A minibinder for the loops of a pentapeptide repeat protein

The starting design is a 91-residue helical minibinder that sits against loops of a pentapeptide repeat-containing protein from Alphaproteobacteria. All structures and outcomes here are computed, and none comes from an assay.

Target: MHTIAKHHEEVLDLSGAFIRRTNLDGANLAKANLTGADCTNVSFRGANFSGAILDGTILRGADLSDAIGLDKAQLSKAIIDKSTVLPNYLR

Starting design: MSKKRSEEEIKRIEKRIKEFLKKNEGFLESKEGIREFIKRSREFLKEFKDDEEIREEFEEFLRFLLKHPDMSADQKVELIKRFNRLMKSIQ

Modelled complex:
């Protein structure tokens, strides 16, 4: 049964998603599956990443300023570079 | 029995959809622009008259836009989830 009217579940499957250059400031991505998603140049300022899966997530140029719930273990599995803006607590 | 497209056909369809969206994304900045975007999208969908699954998924995407002209960040995440489902349906 396909339930269109149901709101977001606690777990979001965005694996492999092509998201590029989107403003997701403040988005609730807690426990979201972002495995392999292309988040190049996405703004995630203040977004909640608690428990999110970032394995292979492309974060080149992404703005993670003030992001909530990120840790080094999550980021070590993501694809980041010098253009990625990290929150102060992870610098 | 699932029908599978060739890798070349999948890439061509993905490129065509992404090009359409890139060309027309500027309309999404206002409520009046959203109406024009939907009009152009329905004309674009005539290119897929023999592919009901693509048309149905794209129409769901358009219905979401119509109902949420001032999307919150979480509604944008839902839109991205729907777009990801559309792109997976091509395969």
């Amino acid at each position: 049964m396909h339930t269109i009217a149901k709101h977001h579940e606690e777990v979001l499957d965005l694996s492999g998603a092509f998201i590029r250059r989107t403003n997701l400031d403040g988005a609730n991505l807690a426990k979201a599956n972002l495995t392999g998603a292309d988040c190049t140049n996405v703004s995630f300022r203040g977004a909640n990443f608690s428990g999110a899966i970032l394995d292979g997530t492309i974060l080149r140029g992404a703005d993670l300023s003030d992001a909530i719930g990120l840790d080094k273990a999550q980021l070590s599995k993501a694809i980041i570079d010098k253009s990625t803006v990290l929150p102060n607590y992870l610098r | 029995m699932s029908k599978k497209r060739s890798e070349e056909e999948i890439k061509r369809i993905e490129k065509r959809i992404k090009e359409f969206l890139k060309k027309n994304e500027g309309f999404l900045e206002s409520k009046e622009g959203i109406r024009e975007f939907i009009k152009r999208s329905r004309e674009f969908l005539k290119e897929f008259k023999d592919d009901e699954e693509i048309r149905e998924e794209f129409e769901e995407f358009l219905r979401f836009l119509l109902k949420h002209p001032d999307m919150s960040a979480d509604q944008k995440v839902e839109l991205i989830k729907r777009f990801n489902r559309l792109m997976k349906s091509i395969q």

Helix 4 supplies most of the interface. Its A73, V77 and I80 cover a hydrophobic patch of target L12, I19, L24, A27 and L29, while its D74, K76 and N84 hydrogen-bond to the target backbone at N28, N23 and S15, respectively. Binder K18, in helix 1, rests on target F18, and the binder's loop residue E25 forms a salt bridge with target R21. Each candidate is built on and compared with the best design so far, called the reference.

1. K81→R/R85→K swaps two basic residues in helix 4, where K81 grazes target L14 and R85 has no lasting contact. The pair is predicted to strengthen binding and becomes the reference. R81 lies against target L12 and L14 while K85 stays free, so the longer side chain at 81 probably helps by covering leucine surface.

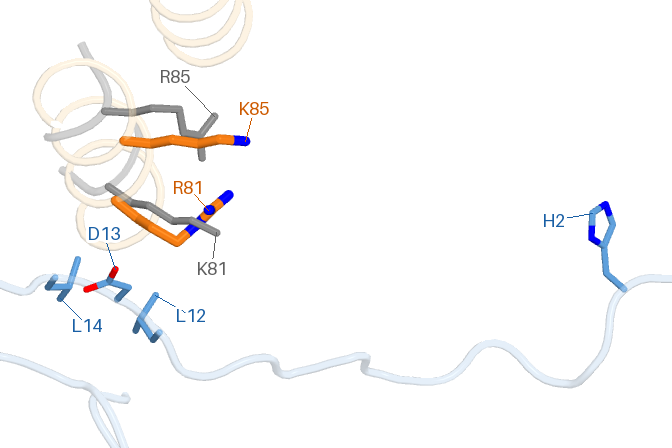
K81→R/R85→K near target L12, D13 and L14, with old side chains gray, new ones orange and target residues blue. Each close-up shows one of several predicted models, with close polar atoms joined by dashes; the text counts only contacts that most of the models share.

2. A73→H/D74→Y replaces the alanine against target L24 and A27 and the aspartate bonded to the target's N28 backbone. Expected affinity falls sharply. No reliable binding arrangement emerges, perhaps because two rings crowd a close approach.

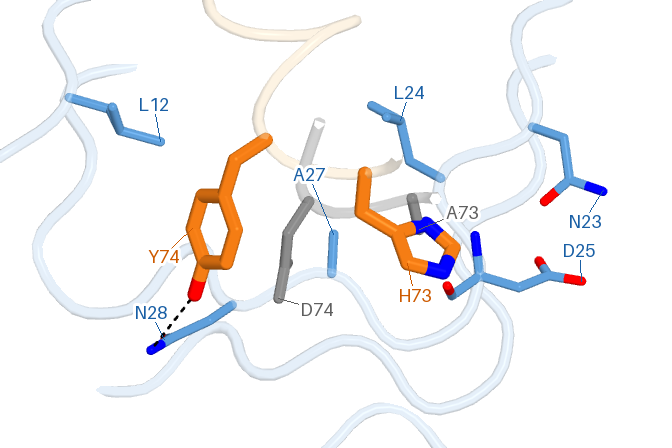
A73→H/D74→Y beside target L24, A27 and N28.

3. I80→K/S89→A changes the isoleucine on target I19 and L24, plus a serine with no stable contact. Binding is predicted to weaken greatly, and the complex cannot be modelled with confidence. Burying a charge among hydrophobic side chains is the likely cost.

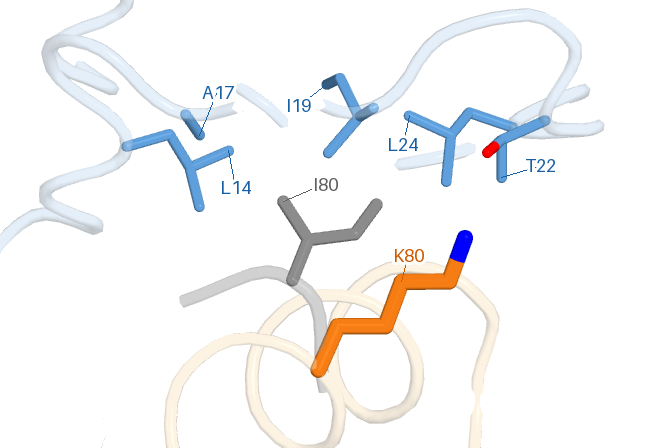
I80→K among target I19, T22 and L24.

4. I80→F/R81→I alters the neighbors covering target I19 and L24, and L12 and L14, respectively. This is expected to enhance affinity substantially and gives the new reference. F80 meets target I19 and T22, and I81 keeps both leucines, although V77 leaves target L12. Binder L21 and K22 now reach target F18, and E25 adds a salt bridge to target R20. A better hydrophobic fit may settle the whole binder.

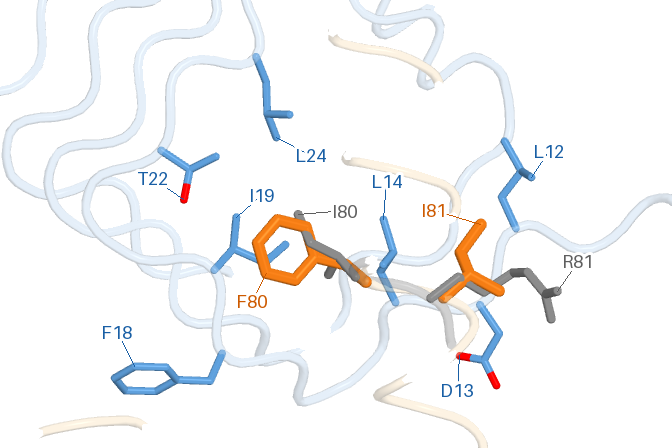
I80→F/R81→I against target L12, L14, I19 and T22.

5. E25→K/F80→I replaces the glutamate paired with target R20 and R21 and the ring on target I19 and T22. The prediction is much weaker binding. K25 bonds only to the target's R20 backbone, I80 touches target L14, I19 and L24, and binder L21 leaves target F18. A positive charge facing arginines probably hurts, as may losing the ring.

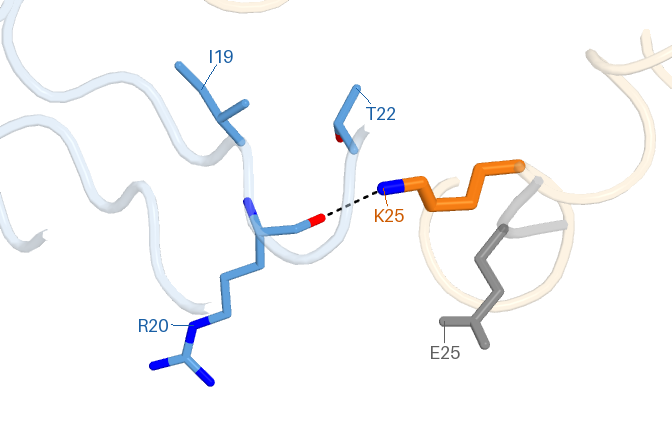
E25→K near target I19, R20 and T22, with the old binder laid onto the new pose.

6. F58→Y/F80→I combines a helix 3 position lacking steady target contact with removal of the ring from target I19 and T22. Affinity is expected to drop steeply. Y58 stays off the target and I80 still finds hydrophobic partners, but binder L21 and K22 lose target F18, and E25 its bridge to target R20. These contacts arrived with F80, suggesting that the ring positions the binder, though Y58 could act internally.

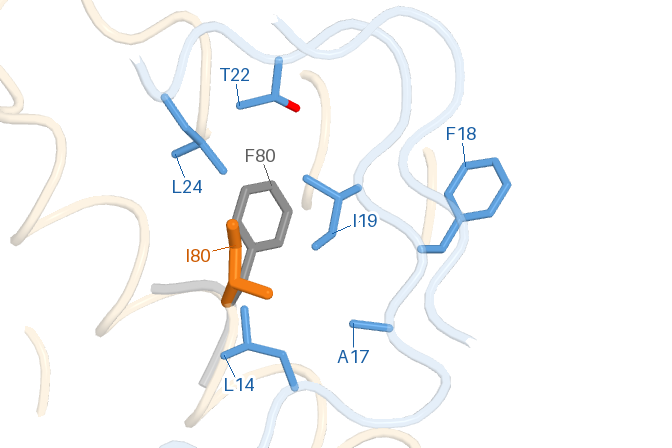
F80→I among target L14, I19, T22 and L24.

7. K22→D/A73→G shortens the residues on target F18 and on target L24 and A27. Together they are predicted to weaken binding markedly. D22 keeps F18 and pairs with target R20, but E25 loses that bridge, and G73 only skims its partners. Glycine probably costs both packing and helix stability.

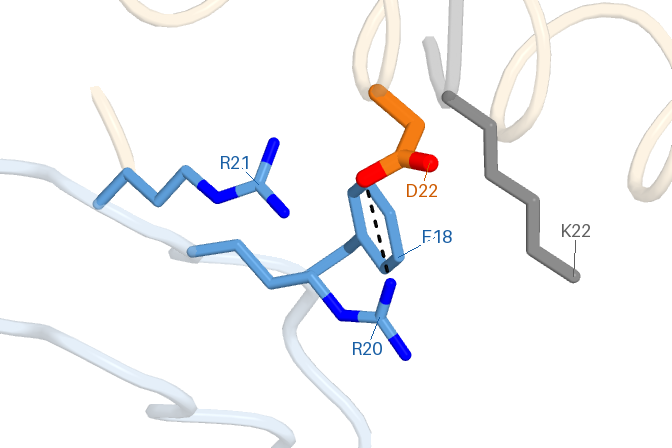
K22→D beside target F18, R20 and R21.

8. A73→Q/I81→L changes the contacts with target L24 and A27 and with target L12 and L14. A large reduction in affinity is expected, with no dependable model of the complex. Glutamine may be too long for the alanine's space, though leucine's different branching could also matter.

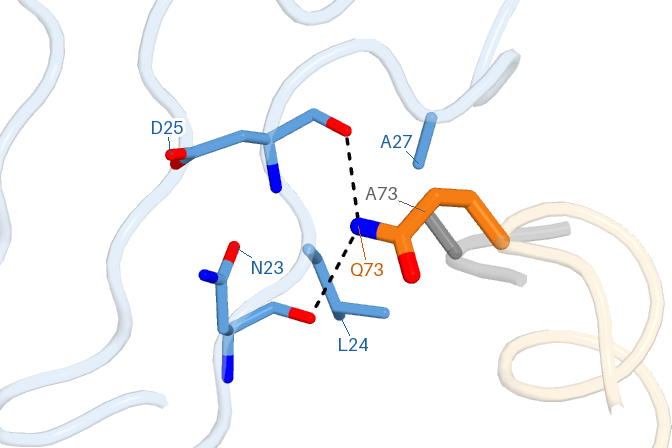
A73→Q near target L24, D25 and A27.

9. K22→I/V77→F mutates the lysine on target F18 and the valine on target L24 and L29. Predicted binding is far weaker, and the binder's placement becomes uncertain. A ring may overfill the valine's site, but the two mutations cannot be separated.

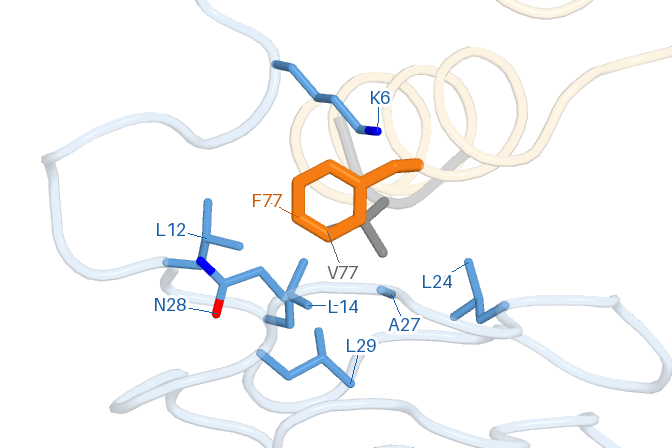
V77→F facing target L12, L24 and L29.

10. K18→R/E25→Y replaces a lysine that brushes target G16 and the glutamate bridging target R20 and R21. The candidate is expected to reduce affinity considerably. R18 remains peripheral, while Y25 lies on target F18 and I19 and bonds to the F18 backbone. Those contacts apparently cannot replace the salt bridges.

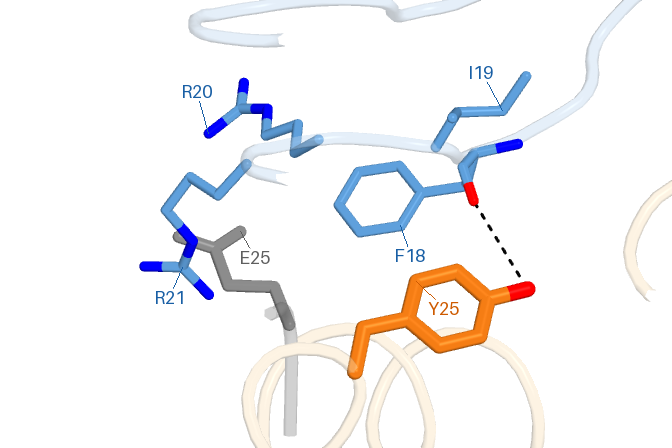
E25→Y near target F18, I19, R20 and R21.

11. E25→D/E29→Q changes two loop glutamates, the first paired with target R20 and R21, the second lying on target T22 and N23 and bonded to the N23 backbone. Binding is predicted to weaken a great deal. D25 bridges only to target R21, which Q29 merely grazes. Reach seems to matter at 25, and charge may matter at 29.

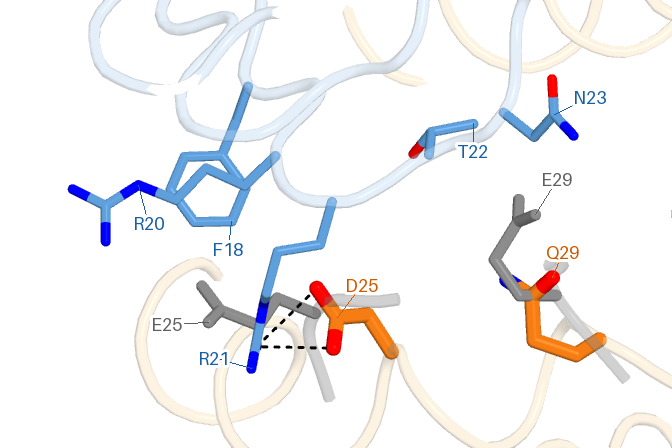
E25→D/E29→Q along target R20, R21, T22 and N23.

12. L28→W/A73→S changes a loop leucine just touching target T22 and the alanine on target L24 and A27. Expected affinity is reduced. Yet W28 lies against and hydrogen-bonds to T22, and S73 keeps its packing while bonding to the target's D25 backbone. The contacts do not explain the loss.

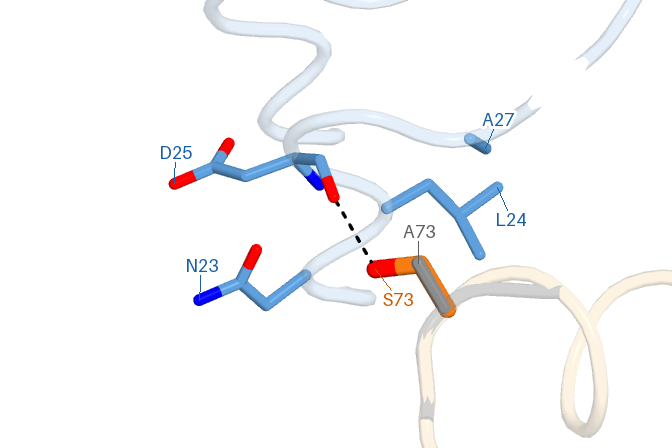
A73→S beside target L24, D25 and A27.

13. E25→A/I81→K mutates the partner of target R20 and R21 and the isoleucine on target L12 and L14. This is predicted to weaken binding severely. A25 holds nothing, K81 retains only L12, and binder E29 slips off target T22 and N23. Both charge pairing and hydrophobic cover probably suffer.

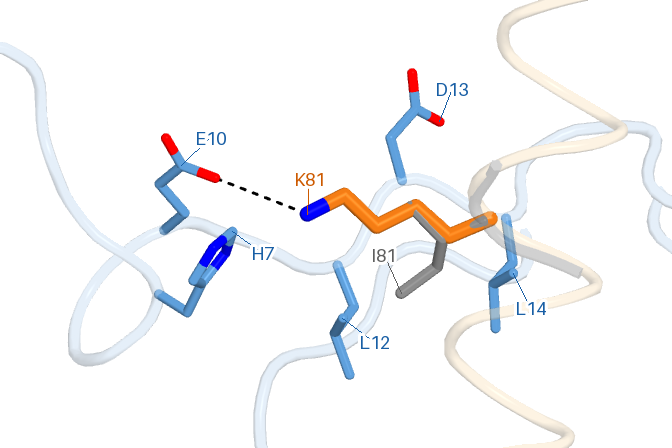
I81→K near target L12, D13 and L14.

14. E25→G/D74→Y replaces the acids that hold the target's arginines and its N28 backbone. Affinity is expected to be much lower, and no trustworthy complex is obtained. Removing polar anchors at separate parts of the site is a plausible cause.

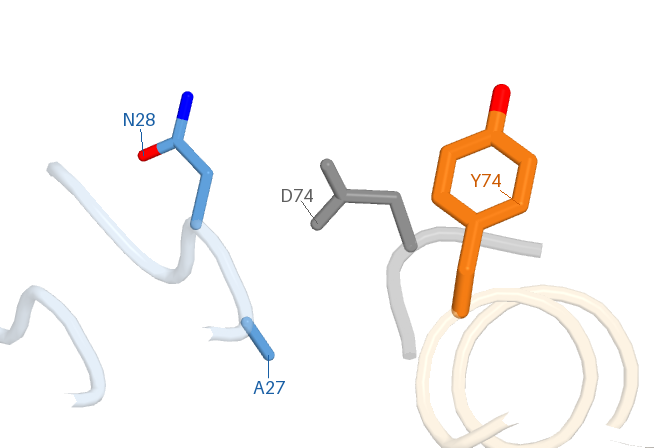
D74→Y near target A27 and N28, with the variant laid onto the earlier design's pose.

15. L21→W/I81→K alters the residues on target F18 and on target L12 and L14. Weaker binding is predicted. W21 keeps F18, but K81 again misses L14. Binder E29 and K76 gain hydrogen bonds to target T22 and V77 regains target L12, while E29 loses target N23. The gains seem not to offset the losses.

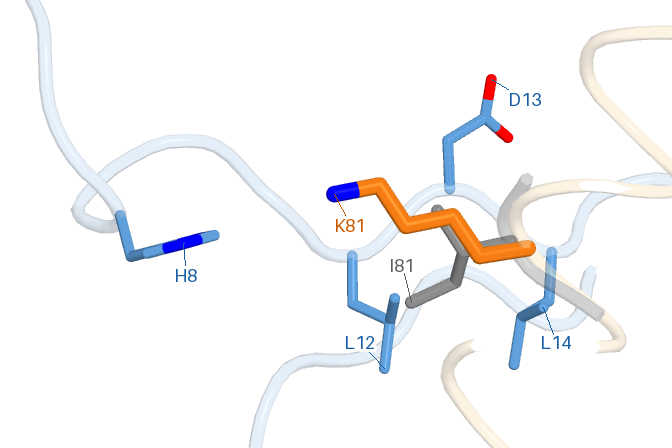
I81→K beside target H8, L12 and L14.

16. E29→D/K88→M shortens the acid on target T22 and N23 and replaces a helix 4 lysine that salt-bridges to target D13 and hydrogen-bonds to target S15. The pair is expected to reduce affinity. D29 preserves the glutamate's contacts, whereas M88 only brushes D13, pointing to the lysine's lost polar bonds.

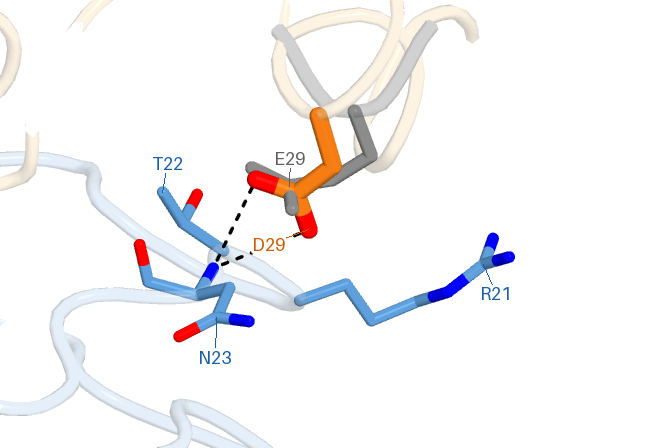
E29→D next to target R21, T22 and N23.

17. G26→S/A73→V enlarges a loop glycine lightly touching target R20 and R21 and the alanine on target L24 and A27. Predicted binding weakens sharply. V73 keeps its partners, but S26 has none, binder L21 leaves target F18, and E25 loses its bridge to target R20. Either a stiffer loop or extra bulk at 73 could shift the binder.

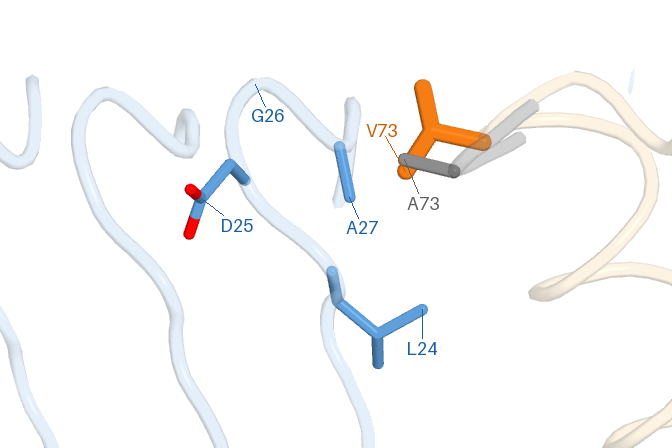
A73→V against target L24, D25 and A27.

18. L21→I/K88→N changes the leucine on target F18 and the lysine holding target D13 and S15. A major loss of affinity is expected. Neither new residue keeps a lasting contact, and binder E25 and E29 lose some of theirs. Both replacements may lack the necessary reach.

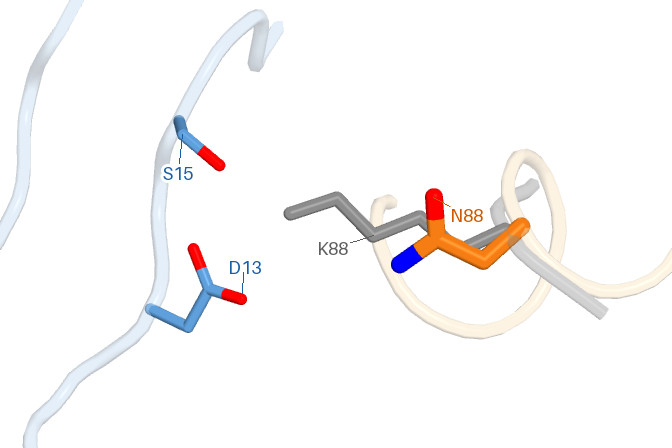
K88→N opposite target D13 and S15.

19. K22→E/L79→A mutates the lysine on target F18 and a helix 4 leucine with no persistent target contact. The combination is predicted to strengthen binding greatly and becomes the reference. E22 stays on F18, binder E25 now touches it too, and A79 remains off the target. An acid may suit the nearby target arginines, though E22 forms no salt bridge and D22 did not help alongside G73. A79 could instead act through the binder's own packing.

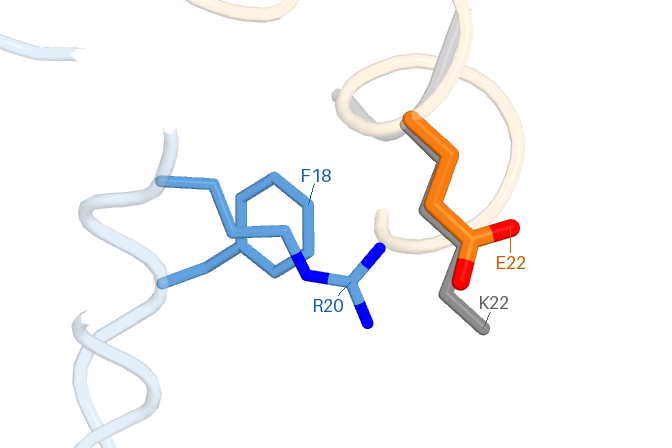
K22→E beside target F18 and R20.

Candidate 19 is the best overall, with a confidently modelled interface and much stronger predicted binding than the start. It carries K22→E/L79→A/I80→F/K81→I/R85→K.

Final design: MSKKRSEEEIKRIEKRIKEFLEKNEGFLESKEGIREFIKRSREFLKEFKDDEEIREEFEEFLRFLLKHPDMSADQKVEAFIRFNKLMKSIQ

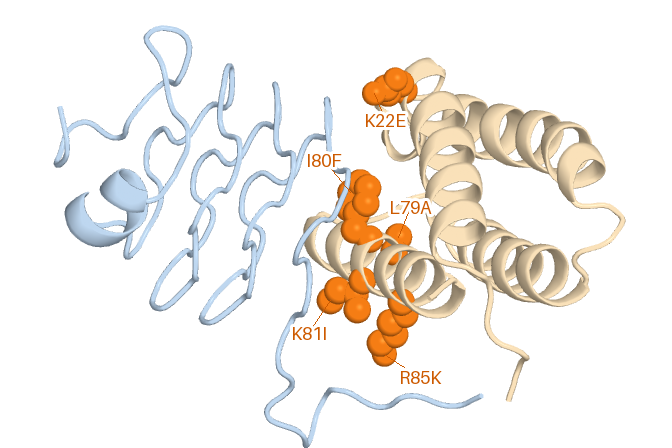
The final complex, with the target pale blue, the binder pale orange and side chains that differ from the start as orange spheres.

Because mutations came in pairs, preferences at single positions are inferences. The predictions favor a closely fitted hydrophobic face on helix 4: small A73 against target L24 and A27, V77 on target L24 and L29, aromatic F80 on target I19 and T22, and aliphatic I81 on target L12 and L14. Around it, they favor keeping binder D74, K76 and N84 for backbone hydrogen bonds, and a long, positive K88 for target D13 and S15.

In helix 1 and the following loop, the favored arrangement has binder L21 and E22 on target F18, a full-length glutamate at 25 for target R20 and R21, and an acid at 29 along target T22 and N23. The predictions argue against lysine in the hydrophobic face, departures from alanine at 73, rings at 74 or 77, and new contacts gained at the expense of the salt bridges from E25 and K88.